# An antibody Fv against a Sulfolobaceae copper binding protein

The starting design is an antibody Fv modelled against a copper binding protein from Sulfolobaceae. All structures and outcomes here are computed, not measured.

Target: MAKIRKLEVEVRNMCCGHCATNVSKSVKEISGVREVDVDLREGLAFISIDEKADMNRVINNIREKITDLGYMVGEIKIIGGV

Starting design: VH: QVQLVQSGAEVKKPGSSVKVSCKASGGSLSGVVMSWVRQAPGQGLEYLGWIYPEDDFTKYNEKFKGRVTITADKSTSTAYMELSSLRSEDTAVYYCARNESETEDGEDPGNYWGQGTMVTVSS VL: DVVMTQSPLSLPVTLGQPASISCRSSQSLLYRRGYTLLYWFQQRPGQSPRRLIYKISNRASGVPDRFSGSGSGTDFTLKISRVEAEDVGVYYCMQGVQGYGTFGQGTKLEIK

The two are predicted to dock like this:
Amino acid sequence: MAKIRKLEVEVRNMCCGHCATNVSKSVKEISGVREVDVDLREGLAFISIDEKADMNRVINNIREKITDLGYMVGEIKIIGGV
Amino acid sequence: QVQLVQSGAEVKKPGSSVKVSCKASGGSLSGVVMSWVRQAPGQGLEYLGWIYPEDDFTKYNEKFKGRVTITADKSTSTAYMELSSLRSEDTAVYYCARNESETEDGEDPGNYWGQGTMVTVSS
Amino acid sequence: DVVMTQSPLSLPVTLGQPASISCRSSQSLLYRRGYTLLYWFQQRPGQSPRRLIYKISNRASGVPDRFSGSGSGTDFTLKISRVEAEDVGVYYCMQGVQGYGTFGQGTKLEIK
Repeated sequence: MAKIRKLEVEVRNMCCGHCATNVSKSVKEISGVREVDVDLREGLAFISIDEKADMNRVINNIREKITDLGYMVGEIKIIGGV
Repeated sequence: QVQLVQSGAEVKKPGSSVKVSCKASGGSLSGVVMSWVRQAPGQGLEYLGWIYPEDDFTKYNEKFKGRVTITADKSTSTAYMELSSLRSEDTAVYYCARNESETEDGEDPGNYWGQGTMVTVSS
Repeated sequence: DVVMTQSPLSLPVTLGQPASISCRSSQSLLYRRGYTLLYWFQQRPGQSPRRLIYKISNRASGVPDRFSGSGSGTDFTLKISRVEAEDVGVYYCMQGVQGYGTFGQGTKLEIK
């Protein structure tokens, strides 16, 4: 199995399933992102990235992609790995 | 099998700084998280923060933000923790820990600890 | 900040008998479906800590099956089904939802 790290990204102002799909597709285009699961009800994107991905670059690109779609990026948490 | 070897004990005066090293053998720092935890004599564990050496991304416990700096040198497989403006309350054993990434199916990621470094702060 | 509260802080146990340690968090440790970021560590006298349990109930490699974890939300339990002499030490719970760990106060397990 591939090794990954996990992020939780708050995404505000998503209003429908199409919004969630757009976020998922756009974020998955980022190099190093493996899976994206968007919870529209909670306003959260759960993102798995390659274990060796550049964390600063991936986070910056996530912000850019979501902001370019017209949504707001809230808190980003790096999950586990302690 | 990965082993973490820390630098030796230190005796410091209040107001000075200490830098503890943690060298990994049997594994690189690529793709892992290196964390630092301390334990004052007779007390519990207290988390300081961690570094992701792949791109030097860091996360610090808010209590220590501004006084702690965690760095890594991938070429020597060594992580460092520097604590400044030392006080007597900073007297503790300082541990490094290596946390490997998890697999997609959530299998146990490796967790390895150094032997600890005693730092004593006294006038 | 998430506060982790353990009880009891001192736990004398007869060899061969079960032991139970409680840990309570001030807020939910749930990350996502199937992941709750609660860990247990053991520190034997004079030794470095080692991780026993990750994500509530998963035993780390090399941890005997007499150790088990359970709980949900904010209430968690570490159990030892039959205490052995080598189990003496201090046990810590830790949360991982703030991007760095926060430990409970520790529970000192002793053989009486």

Numbering is sequential along each chain. Binder residues are marked VH or VL, and unmarked residues belong to the target.

CDR-H2 covers the target's hydrophobic Met55, Ile59 and Ile78, while CDR-H1 meets Arg5. CDR-H3 follows the target's N-terminus and forms salt bridges with Lys6 and Arg34. CDR-L1 lies across Lys6, Phe46 and Ile79, and both chains surround the terminal Val82.

## The VH loops around Arg5 and Met55

Can leucine in place of VH Gly31 be regarded as beneficial? No, it is predicted to be very detrimental. The glycine backbone hydrogen-bonds to Arg5, but the variant has no reliable placement, so the cause is unclear.

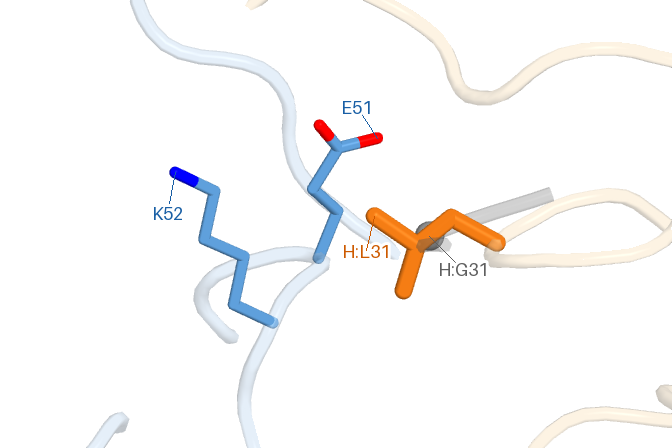
Leucine in place of VH Gly31 near Glu51 and Lys52, with the old residue gray, the new orange and the target blue. Only one of the repeated predictions is pictured each time, with dashes for its possible hydrogen bonds; the text counts only contacts that most of the models share.

What happens to affinity with phenylalanine in place of VH Val33? Predicted affinity holds about steady, and the parent sequence stays. The ring contacts Gly80 and Gly81 instead of Arg5. VH Asp55 gains a salt bridge to Arg5, perhaps offsetting hydrogen bonds lost by VH Gly31 and VH Tyr52.

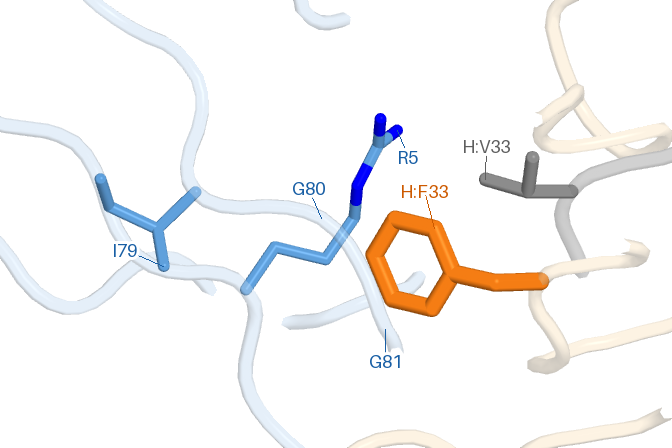
Phenylalanine in place of VH Val33, with Arg5, Gly80 and Gly81.

Does isoleucine in place of VH Phe57 make a better binder? No, a far poorer one is predicted, with no dependable pose. The ring spans Met55, Ile59 and Ile78, a patch that a smaller, branched side chain probably cannot cover.

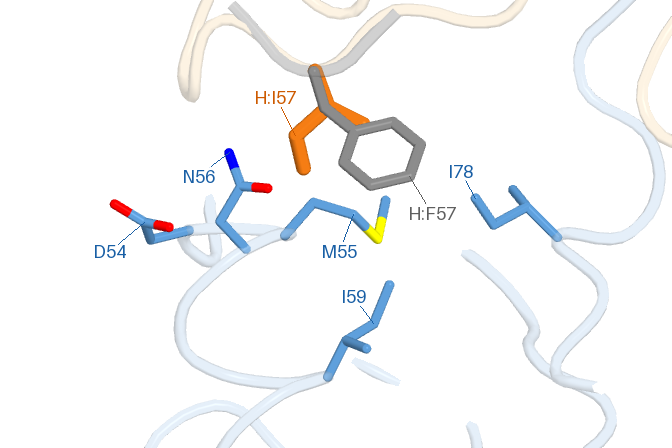
Isoleucine in place of VH Phe57, overlaid on the parent pose beside Met55, Ile59 and Ile78.

Do tyrosine in place of VH Ser101 and valine in place of VH Thr103 raise binding? They don't; predicted binding drops sharply, and placement becomes uncertain. The serine hydrogen-bonds to Glu51, and the threonine touches Met1. Tyrosine may crowd the loop, but neither substitution is tested alone.

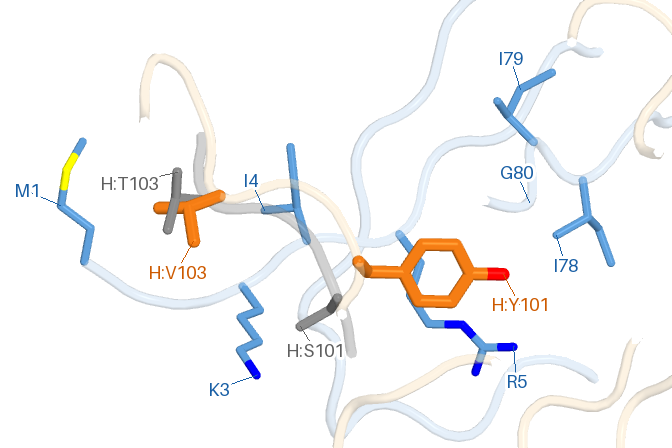
Tyrosine in place of VH Ser101 and valine in place of VH Thr103, with Met1, Lys3 and Arg5.

Is it true that phenylalanine in place of VH Tyr52 weakens binding? Yes, in the prediction, which leaves the pose unresolved. Tyrosine hydrogen-bonds to the backbones of Glu51 and Ala53, and its hydroxyl, the only group removed, probably anchors the loop.

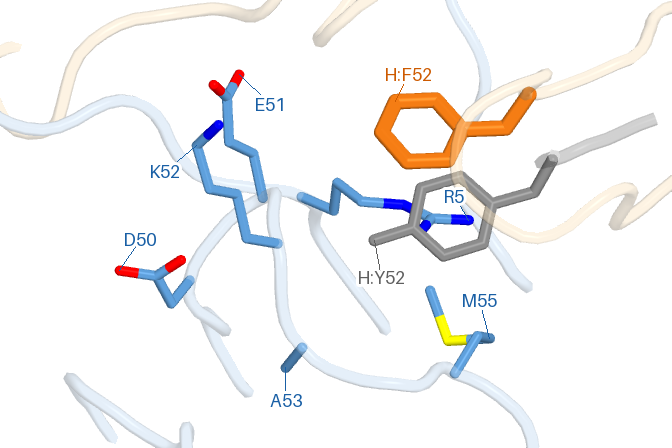
Phenylalanine in place of VH Tyr52, with Arg5, Glu51 and Ala53.

Is the variant with proline in place of VH Ser101 and serine in place of VL Val97 predicted to bind better? No, much worse, and it cannot be placed reliably. Proline lacks the hydroxyl that serine offers Glu51 and constrains the backbone. The valine only grazes Lys77, though either substitution could contribute.

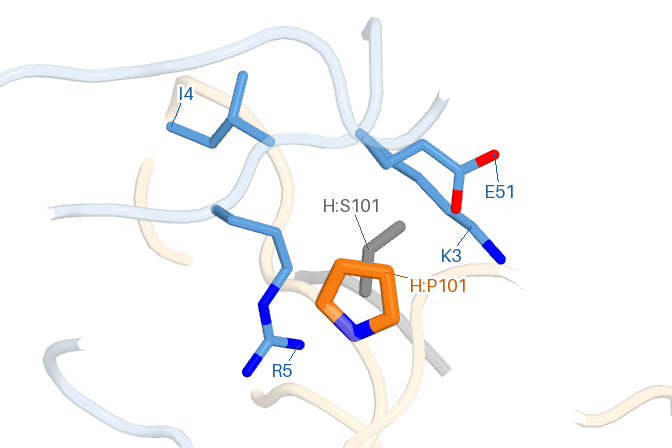
Proline in place of VH Ser101, with Arg5 and Glu51.

Can serine in place of VH Gly31, with aspartate in place of VH Glu54, be considered helpful? No, the pair is predicted to be detrimental. The shorter acid may lose glutamate's contact with Lys52, or glycine's flexibility may matter near Arg5; the pose is too uncertain to tell.

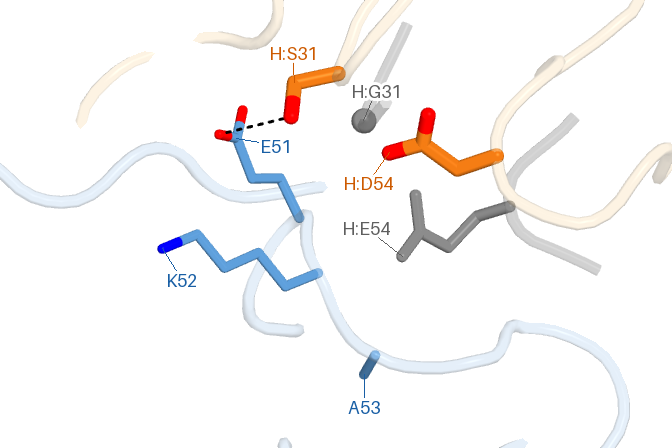
Serine in place of VH Gly31 and aspartate in place of VH Glu54, with Glu51 and Lys52.

How does affinity respond to histidine in place of VH Gly31 and threonine in place of VH Asn99? Computed affinity falls. Histidine adds a hydrogen bond to the Glu51 backbone, and threonine one to that of Gly81. However, VH Tyr52 loses its hydrogen bonds and VH Glu54 leaves Lys52, which may outweigh the gains.

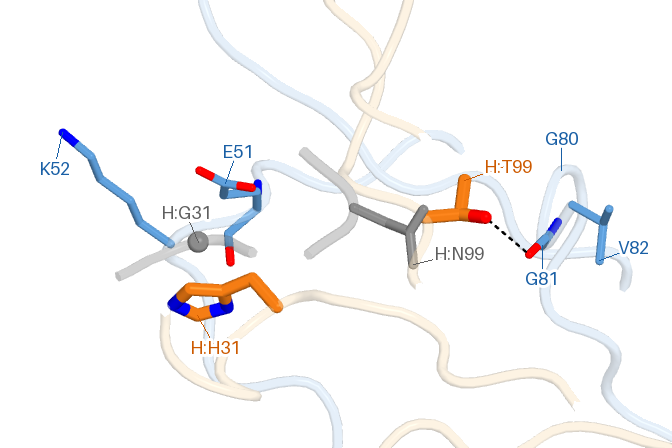
Histidine in place of VH Gly31 and threonine in place of VH Asn99, with Glu51, Gly81 and Val82.

Do phenylalanine in place of VH Glu54 and aspartate in place of VH Glu104 improve on the parent sequence? No, modelled binding is far poorer, without a settled pose. The first removes a negative charge beside Lys52, and the second shortens Arg34's salt-bridge partner. Either could be costly.

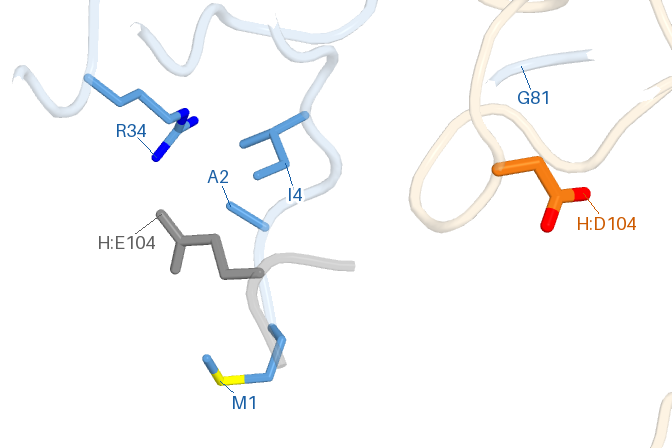
Aspartate in place of VH Glu104, overlaid on the parent pose beside Ala2 and Arg34.

## The VH loops at the target's termini and Glu51

Do aspartate in place of VH Val33 and threonine in place of VH Ser101 raise binding? They are predicted to, and both enter the parent sequence. Where valine touched Arg5, aspartate meets Gly80 and hydrogen-bonds to the Gly81 backbone. Threonine trades serine's Arg5 and Glu51 contacts for Lys3 and Ile4. Exposed backbone plausibly suits a polar partner, but the credit cannot be divided.

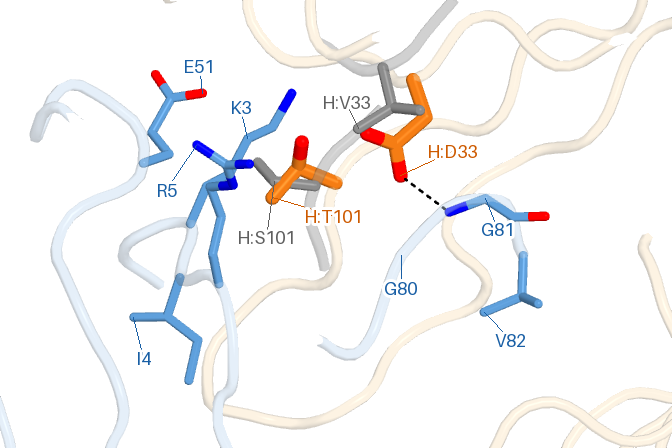
Aspartate in place of VH Val33 and threonine in place of VH Ser101, with Lys3, Ile4 and Gly81.

Is binding poorer with leucine in place of VH Gly31 and tyrosine in place of VH Asp33? No, it is predicted to be stronger, and both carry forward. Leucine rests against Glu51 and Lys52, where glycine made little contact. Tyrosine gives up the bond to Gly81 but still touches it, and hydrogen-bonds to Arg5. Leucine alone fared badly in the starting design, so its effect appears to depend on its neighbours.

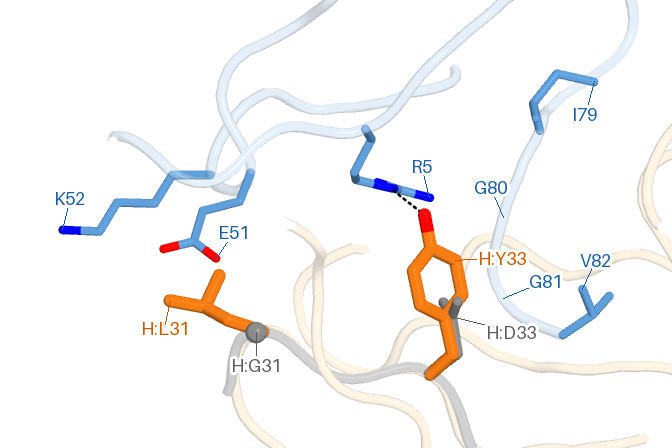
Leucine in place of VH Gly31 and tyrosine in place of VH Asp33, with Arg5, Glu51, Lys52 and Gly81.

Are glutamine in place of VH Tyr52 and asparagine in place of VH Asp55 predicted to give a better binder? No, a far worse one, with no trustworthy pose. Arg5 stands to lose both the ring against it and its salt bridge to the aspartate.

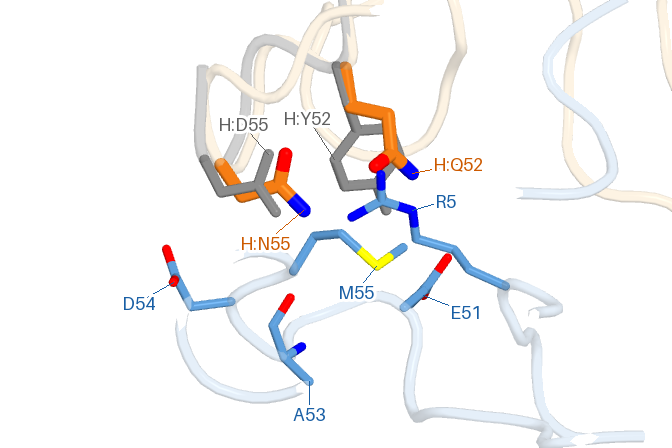
Glutamine in place of VH Tyr52 and asparagine in place of VH Asp55, overlaid on the parent pose beside Arg5, Glu51 and Asp54.

Is glutamine in place of VH Tyr52 beneficial by itself? No, it is predicted to be severely detrimental even with VH Asp55 intact, and placement is again uncertain. Glutamine can hydrogen-bond, but probably cannot replace a rigid ring that lies against Arg5 while reaching the Glu51 backbone.

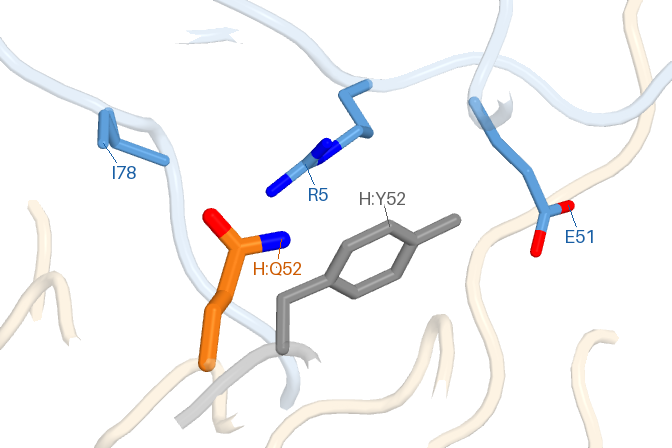
Glutamine in place of VH Tyr52, with Arg5 and Glu51.

## VL and CDR-H3 around Lys6

What happens to affinity with tyrosine in place of VL Leu37? Predicted affinity rises, and the substitution joins the parent sequence. Tyrosine keeps leucine's contact with Ile79, extends to Gly80 and hydrogen-bonds to Lys6. A ring with a polar tip seems to suit this mixed surface, even though VL Lys55 now sits near the like-charged Lys6.

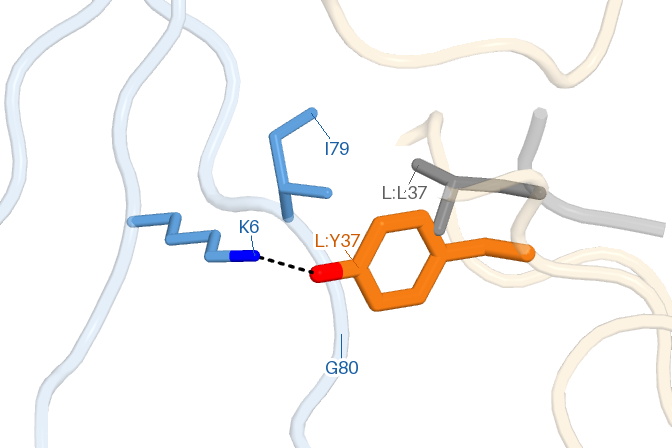
Tyrosine in place of VL Leu37, with Lys6, Ile79 and Gly80.

Do arginine in place of VL Tyr35 and phenylalanine in place of VL Gly99 make a better binder? No, a much poorer one is expected. Arginine puts positive charge beside Lys6, which tyrosine only brushed. Phenylalanine loses glycine's backbone hydrogen bond with Ile78 and adds little packing. Both may contribute.

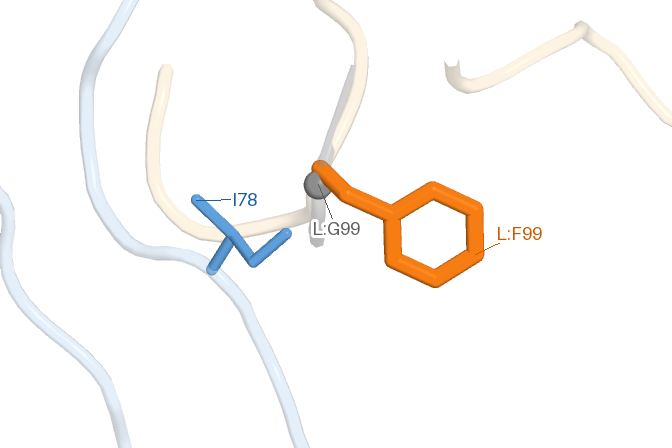
Phenylalanine in place of VL Gly99, with Ile78.

Do leucine in place of VH Glu102 and phenylalanine in place of VL Tyr39 raise binding? They don't; computed binding falls steeply. Leucine loses glutamate's salt bridge to Lys6 and backbone bond with Ile4, and VH Glu104 loses its bridge to Arg34. Phenylalanine preserves the Val82 contact, which suggests, without proving, that the cost lies in VH.

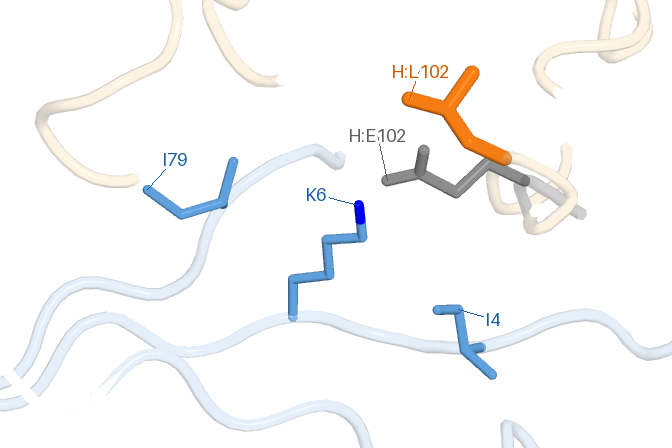
Leucine in place of VH Glu102, with Ile4 and Lys6.

## The whole interface

The best design carries VH Leu31, VH Tyr33, VH Thr101 and VL Tyr37, and is predicted to bind far better than the start.

Final design: VH: QVQLVQSGAEVKKPGSSVKVSCKASGGSLSLVYMSWVRQAPGQGLEYLGWIYPEDDFTKYNEKFKGRVTITADKSTSTAYMELSSLRSEDTAVYYCARNETETEDGEDPGNYWGQGTMVTVSS VL: DVVMTQSPLSLPVTLGQPASISCRSSQSLLYRRGYTYLYWFQQRPGQSPRRLIYKISNRASGVPDRFSGSGSGTDFTLKISRVEAEDVGVYYCMQGVQGYGTFGQGTKLEIK

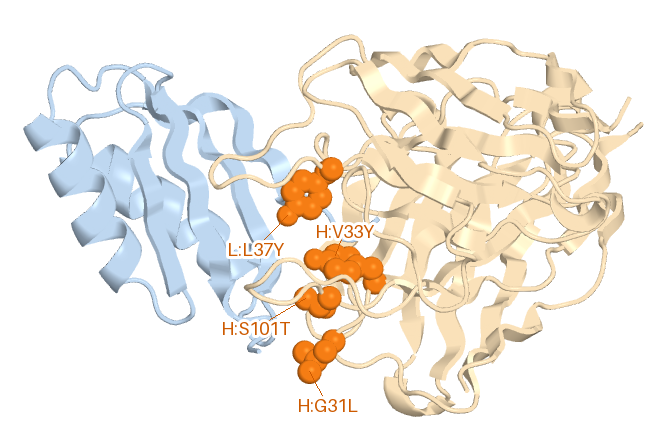
The final complex, with the target pale blue, the binder pale orange and side chains that differ from the start as orange spheres.

The predictions favor an aromatic VH Phe57 over the hydrophobic patch, and tyrosines that combine packing with hydrogen bonding: VH Tyr33 and VH Tyr52 around Arg5, and VL Tyr37 at Lys6. The acidic VH Asp55, VH Glu102 and VH Glu104 complement Arg5, Lys6 and Arg34, respectively. Small, polar VH Thr101 fits beside the target's N-terminus, while VH Leu31 is supported only alongside VH Tyr33 and VH Thr101.

The predictions argue against removing the ring of VH Phe57, or the ring or hydroxyl of VH Tyr52. Paired substitutions also suggest avoiding bulk or proline at VH position 101, shortened or neutralized CDR-H3 acids, arginine at VL position 35, and a large side chain replacing VL Gly99.